The target was a peptidase M13 C-terminal domain-containing protein from ticks of the subfamily Rhipicephalinae, and the sequence used may cover just one domain. Its binding site was a largely nonpolar face built from helices, with loops and charged residues around the rim.

Target sequence: MWSSELRKLRVCLQRAYSNITVSEGQSVDGLRCLRTSIMDHVVLRAVHKAFKTAVVTYSPQKERGYQMRDVSLHFPEVPNVSSEQLFFLMYAQSFCEPHEDVADVLQRASWAPIKFRLNRQLADFGSFSDAFRCAPGTPMHPKQRCTA

The starting binder, a 68-residue miniprotein with three helices: MKKLIMVVKKLFKLFKKFMDSGDENPFEKAIKKLEEVKDDDDSEEEEKELMSLFIKELKKELKKIKKV

Backbone model:
Amino acid sequence: MWSSELRKLRVCLQRAYSNITVSEGQSVDGLRCLRTSIMDHVVLRAVHKAFKTAVVTYSPQKERGYQMRDVSLHFPEVPNVSSEQLFFLMYAQSFCEPHEDVADVLQRASWAPIKFRLNRQLADFGSFSDAFRCAPGTPMHPKQRCTA
Amino acid sequence: MKKLIMVVKKLFKLFKKFMDSGDENPFEKAIKKLEEVKDDDDSEEEEKELMSLFIKELKKELKKIKKV
């Protein structure tokens, strides 16, 4: 289904997920979760792009025809977080499941357990580390990232 | 602003639902669902404009990943 032009991303994601060890003898099968990992990557970036456009287009304070700094954009409902931070909080919230069976996921699912699935996608996205000011070299700002 | 938050949350839920169910075309299904919500007579104009924006961007990204 996916083209060979995504080969670099596919190789990177398969390797990154295959390096996840939940416990001794319990590792993520990077090949089995590859399709979902690619879709997660694309979805996050596509929705983020649309979100940024919407924030700029429908902000009352952007009628002046320029956007110099995004850090000043806040929603009245959540004044202590930036629009970028709110976006990533909404993304993380979408992964909340009350009864995840991690052992079952590792054996049969085409996705990684929620914690690793979420953290991998956020770690690969520079906009996340920018929004939360994650220091370079830390787990959420790794030196090597999977990008297309 | 409340509408934008609602749209984003709904989109992420739809994508996760369709991807986790093993659906072959989760992008297409999510886009169709958004179009149904957009065409609802009860929707406010701002919500319709937001849905249109997201639909446009998602269609553009779907085109990239399917043709390659």

All structures and binding outcomes described here came from computation, and none from experiment. Each candidate carried one change to the binder and was compared with the template, meaning the best design up to that point.

The first candidate carried N25→M, in the loop after the binder's first helix, where the asparagine only grazed the target's R35. Predicted affinity was about the same. The methionine found no lasting partner, so its nonpolar surface probably went unused.

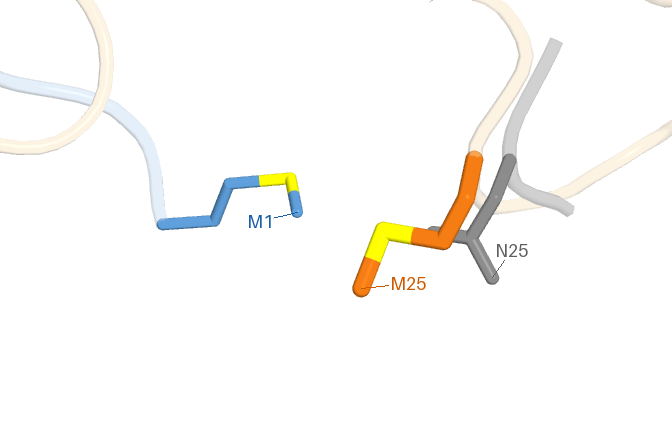
N25→M near the target's M1, with the old side chain in gray, the new one in orange and target residues in blue. Dashes in these pictures mark polar contacts in a single prediction; the text follows the consensus of the predictions, so the two can differ.

Next door, E24→D shortened a residue that had a backbone hydrogen bond with the target's R35. This scored level with the template. The bond survived, as one might expect when the charge is kept and the interaction involves the main chain.

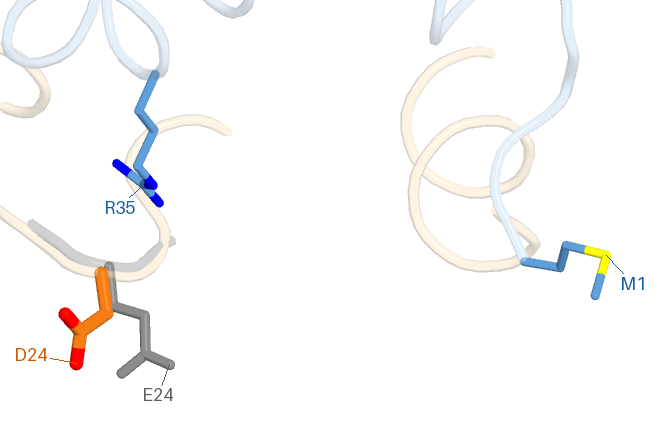
E24→D with the target's M1 and R35.

K16→H, in the first helix, replaced a lysine that lay against the target's F95 and formed a salt bridge with E97, but also sat near the positive R117. The change was predicted to improve binding. Histidine kept the F95 contact and nestled against S94, hydrogen bonding to both its side chain and its backbone. Those bonds, and relief from the repulsion with R117, probably outweighed the lost salt bridge. This candidate became the template.

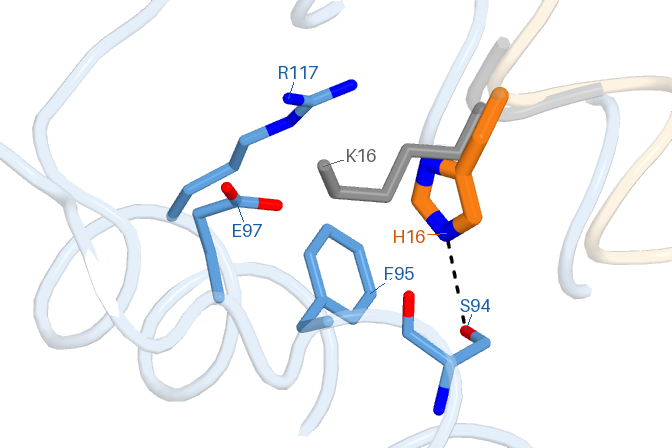
K16→H with the target's S94, F95, E97 and R117.

In the second helix, F27→W enlarged a ring that rested on the target's M39, V42, V43 and A46. Predicted affinity was lower. Tryptophan held on to M39 alone, which suggests it was too bulky to settle into that nonpolar patch.

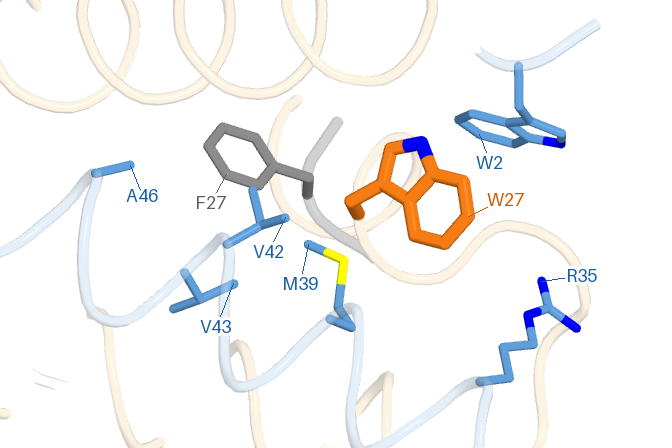
F27→W with the target's W2, R35, M39, V42, V43 and A46.

F27→H put a smaller, polar ring in place of the same phenylalanine. It scored below the template, and again only the contact with the target's M39 remained. With both a larger and a smaller ring falling short, the patch seemed to favor phenylalanine's combination of shape and hydrophobicity.

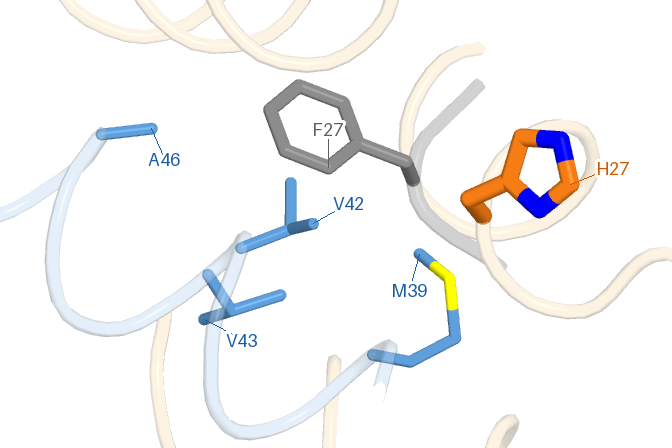
F27→H with the target's M39, V42, V43 and A46.

P26→A removed a proline at the start of the second helix that only brushed the target's R35 and M39. Predicted binding was essentially unchanged. Alanine made no consistent contact, so the proline had probably added little to the interface.

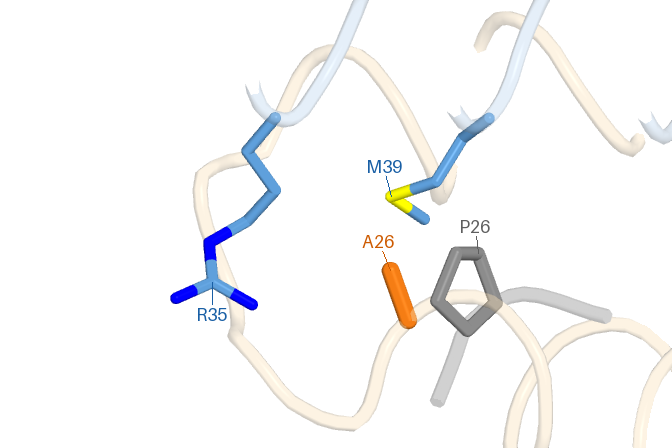
P26→A with the target's R35 and M39.

In the third helix, E61→R reversed the charge of a glutamate that touched the target's A46 and formed a salt bridge with K49. This was predicted to impair binding. Arginine reached V42, R45 and A46, but the salt bridge was gone. A positive side chain was probably a poor match for a surface already bearing R45 and K49.

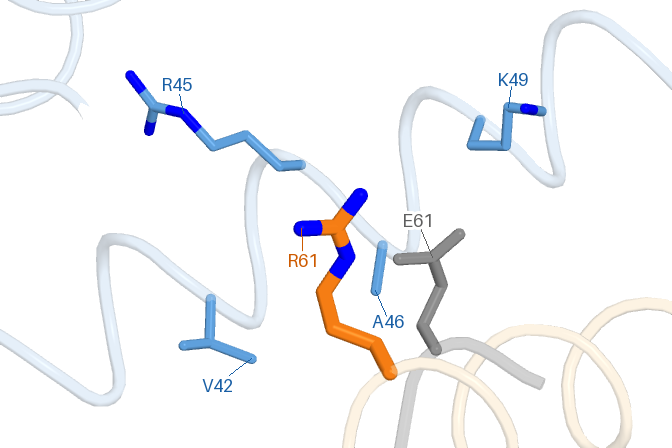
E61→R with the target's V42, R45, A46 and K49.

L11→K introduced a charge in the first helix, where leucine had rested on the target's V47. Predicted affinity was far lower, and the binder could no longer be placed on the target with confidence. That left no contacts to interpret. Burying a lysine among nonpolar residues is costly, though, and could have disturbed the interface or the binder's own fold.

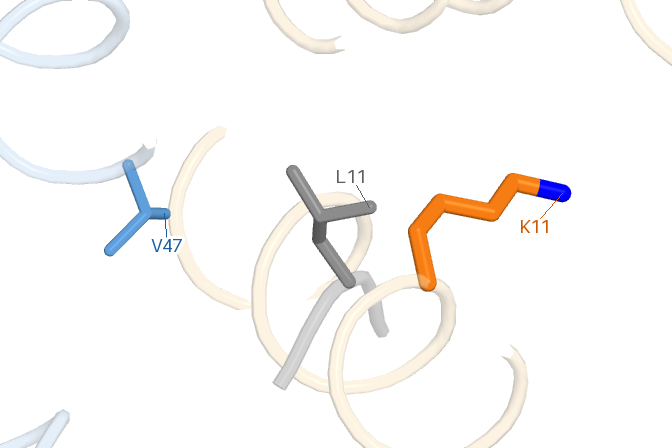
L11→K with the target's V47.

V8→I added one methyl group to a first-helix residue seated among the target's F51, F87 and M90. The candidate scored below the template. Isoleucine kept F51 and M90 but lost F87, and several other binder contacts shifted. The space was apparently too snug for even this small enlargement.

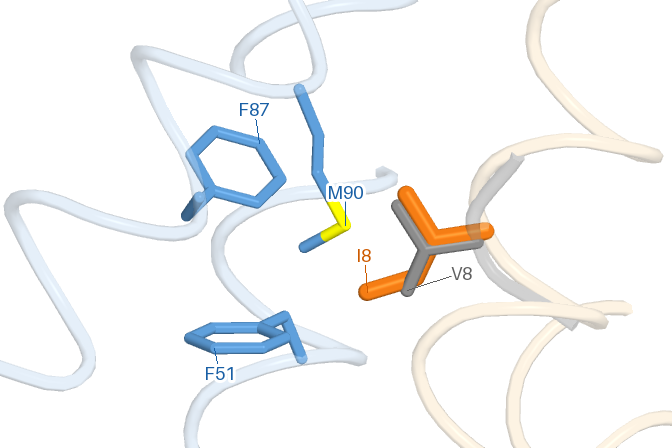
V8→I with the target's F51, F87 and M90.

L50→M exchanged a third-helix leucine that leaned on the target's Y58. The prediction hardly moved. Methionine met the same tyrosine, and a flexible nonpolar chain of similar size evidently served about as well.

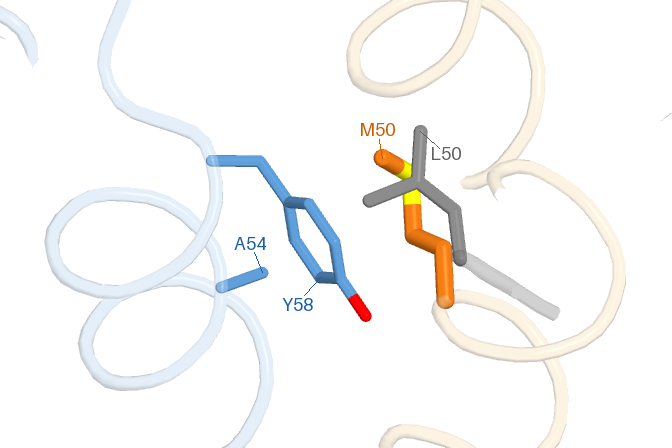
L50→M with the target's A54 and Y58.

Near the end of the first helix, M19→I replaced a methionine in contact with the target's M39. It scored on a par with the template. Isoleucine touched T36 and M39 and had a backbone hydrogen bond with R35, while the binder's H16 lost its bond to the backbone of the target's S94. The gains and losses may have cancelled.

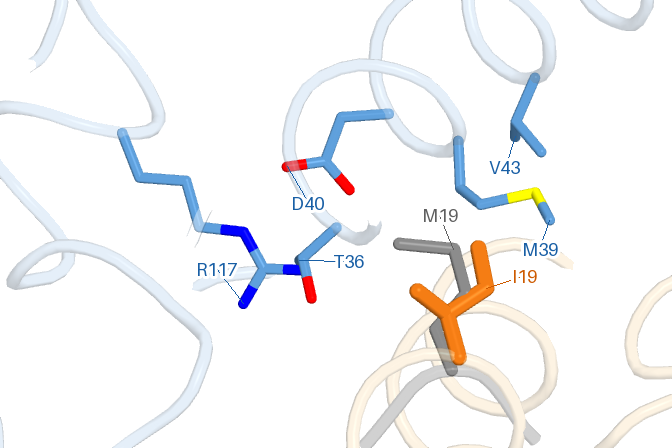
M19→I with the target's T36, M39, D40, V43 and R117.

F15→V shrank a first-helix side chain that spanned the target's V43 and V47. Predicted affinity came out lower. Valine reached only V43, and some contacts from the binder's other helices were lost as well. The large ring probably filled space that a short branched chain could not.

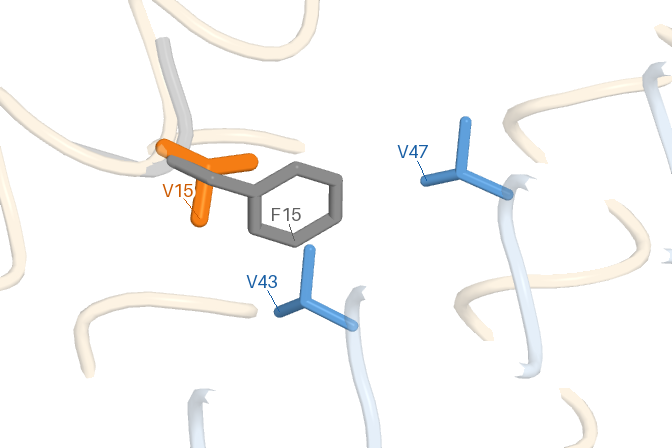
F15→V with the target's V43 and V47.

D20→G stripped the side chain from a first-helix aspartate that touched the target's W111 and formed a salt bridge with R117. There was no clear shift in predicted binding. Glycine lost the salt bridge and only skimmed W111. The ion pair may have been worth little, as is common at an interface's rim, where water competes for the charges.

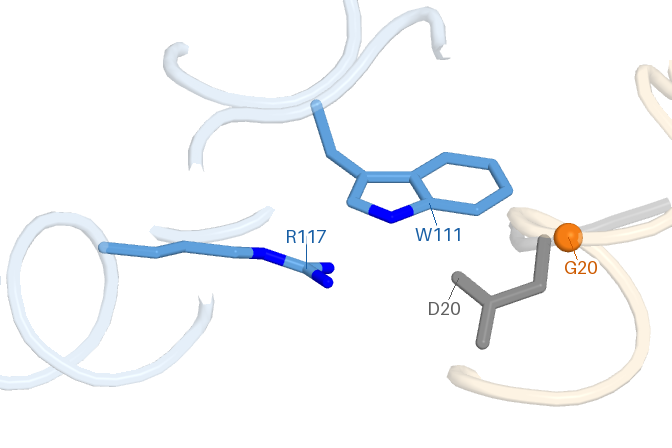
D20→G with the target's W111 and R117.

K9→Y swapped a first-helix lysine that lay along the target's M90. Predicted affinity was higher. Tyrosine covered M90, Q93 and S94, and the neighboring contacts rearranged: the binder's V8 and F12 left the target's M90, and F12 also traded S94 for L44. A broad ring with a polar tip probably suited this partly polar surface better than a flexible charged chain. This became the new template, with H16 retained.

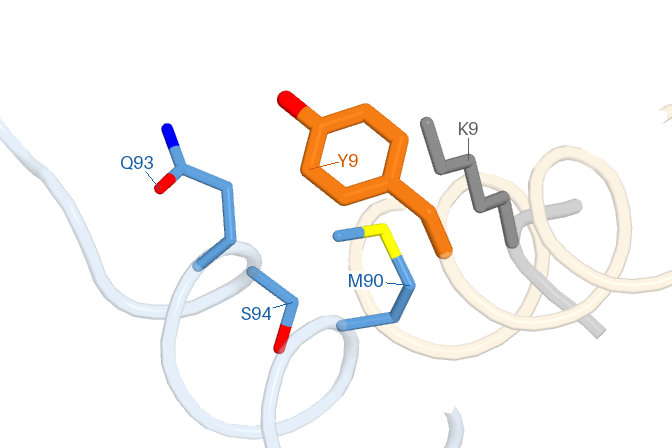
K9→Y with the target's M90, Q93 and S94.

M19→K placed a charge where the methionine now touched the target's R35, T36 and M39. The candidate scored far below the template. Lysine kept T36 and gained a salt bridge with D40, but it left R35 and M39 and came close to the positive R117. The binder's D20 also lost its salt bridge with R117. Since isoleucine had been tolerated here and D20→G had cost little, the lost nonpolar contact and the repulsion were the likelier causes.

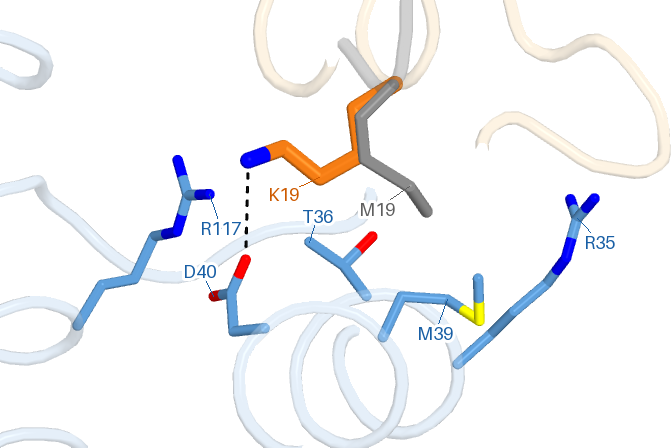
M19→K with the target's R35, T36, M39, D40 and R117.

D20→E lengthened the aspartate that sat against the target's W111 and paired with R117. Predicted affinity stayed about level. Glutamate preserved both interactions. Together with the glycine result, this suggested a position with little influence on binding.

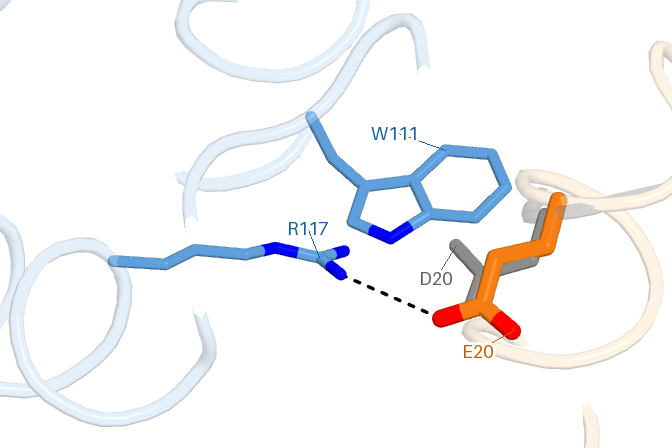
D20→E with the target's W111 and R117.

L50→F put a ring in place of the leucine, which in this template touched the target's A54 and Y58. The change was predicted to impair binding. Phenylalanine had the same partners, so the local contacts did not explain the drop. A few contacts far along the interface disappeared, and perhaps the rigid ring nudged the binder in a way that the flexible methionine had not.

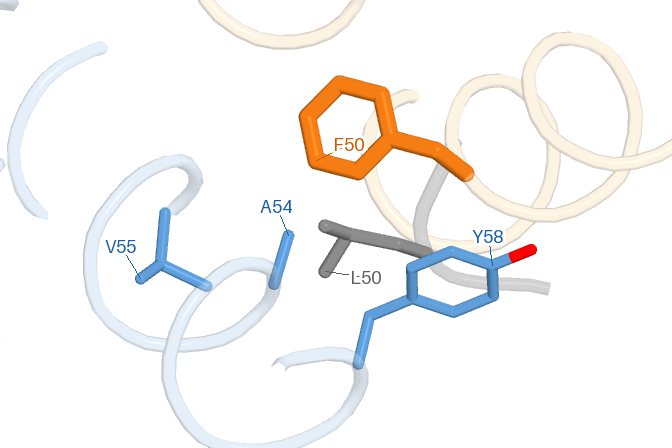
L50→F with the target's A54, V55 and Y58.

E61→L removed the charge from the glutamate lying against the target's A46 and K49. Predicted affinity was much lower. Leucine touched V42 and A46 but not K49, and the binder's F27 lost contact with the target's A46 and V47. Arginine had also given up K49, so a negative charge near that lysine probably mattered, although the contacts did not reveal why the drop was larger here.

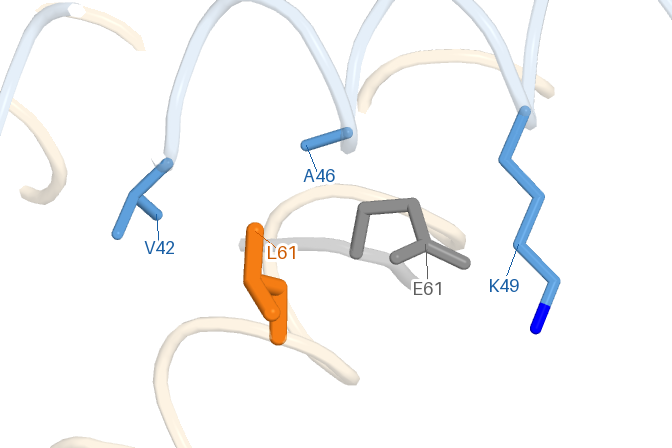
E61→L with the target's V42, A46 and K49.

K2→Q, at the start of the first helix, replaced a lysine in only glancing contact with the target's F75 and E77. It scored much the same as the template. Glutamine formed a hydrogen bond with E77, which was probably too exposed to give a net gain.

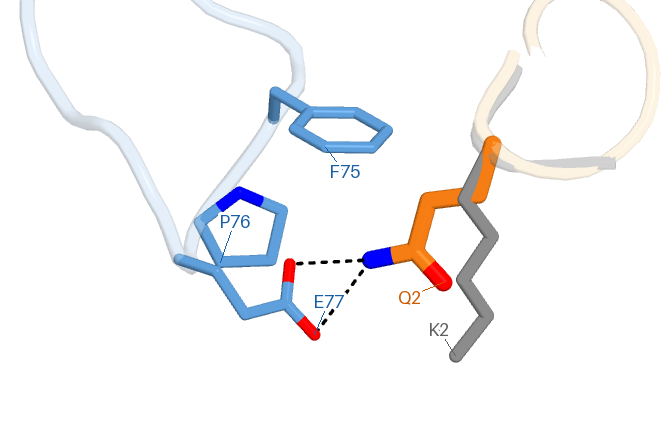
K2→Q with the target's F75, P76 and E77.

The best design overall carried K16→H and K9→Y. Its predicted affinity was higher than that of the starting binder, and its interface was modelled with confidence.

Final sequence: MKKLIMVVYKLFKLFHKFMDSGDENPFEKAIKKLEEVKDDDDSEEEEKELMSLFIKELKKELKKIKKV

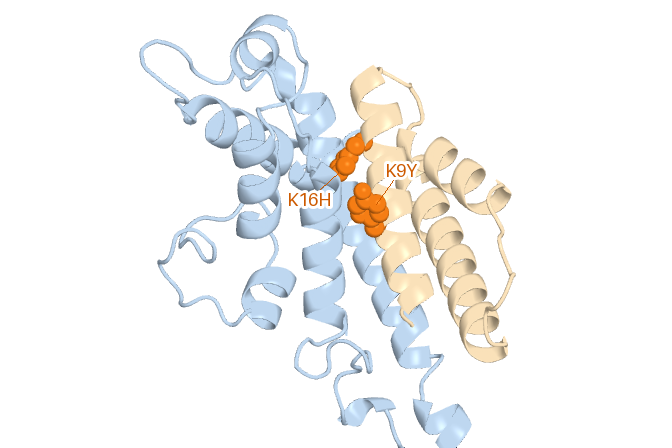
The final complex, with the target in pale blue, the binder in pale orange and the side chains that differ from the start as orange spheres.

For this target, the predictions favored a closely fitted nonpolar center. On the binder, that meant a small valine at position 8 against the target's F51 and F87, leucine at 11 against V47, and phenylalanines at 15 and 27 over the stretch from M39 to V47. Position 19 accepted methionine or isoleucine beside the target's T36 and M39, and position 50 accepted leucine or methionine beside Y58. The binder's I5, F12, F54 and L58 also lay in this center, but were never varied.

Along the edge, the predictions favored rings with some polar character: tyrosine at binder position 9 over the target's M90, Q93 and S94, and histidine at 16 hydrogen bonding to S94 beside F95. They also favored keeping glutamate at 61, near the target's K49. Binder positions 2, 20 and 24 to 26 tolerated the changes tried without benefiting from them.

The choices to avoid, by these predictions, were lysine at binder positions 11 or 19, arginine or leucine at 61, extra bulk at 8 or 50, a short side chain at 15, and a larger or more polar ring at 27. A new salt bridge or hydrogen bond did not by itself raise predicted affinity, and was best judged against the nonpolar contact it displaced and the charges around it.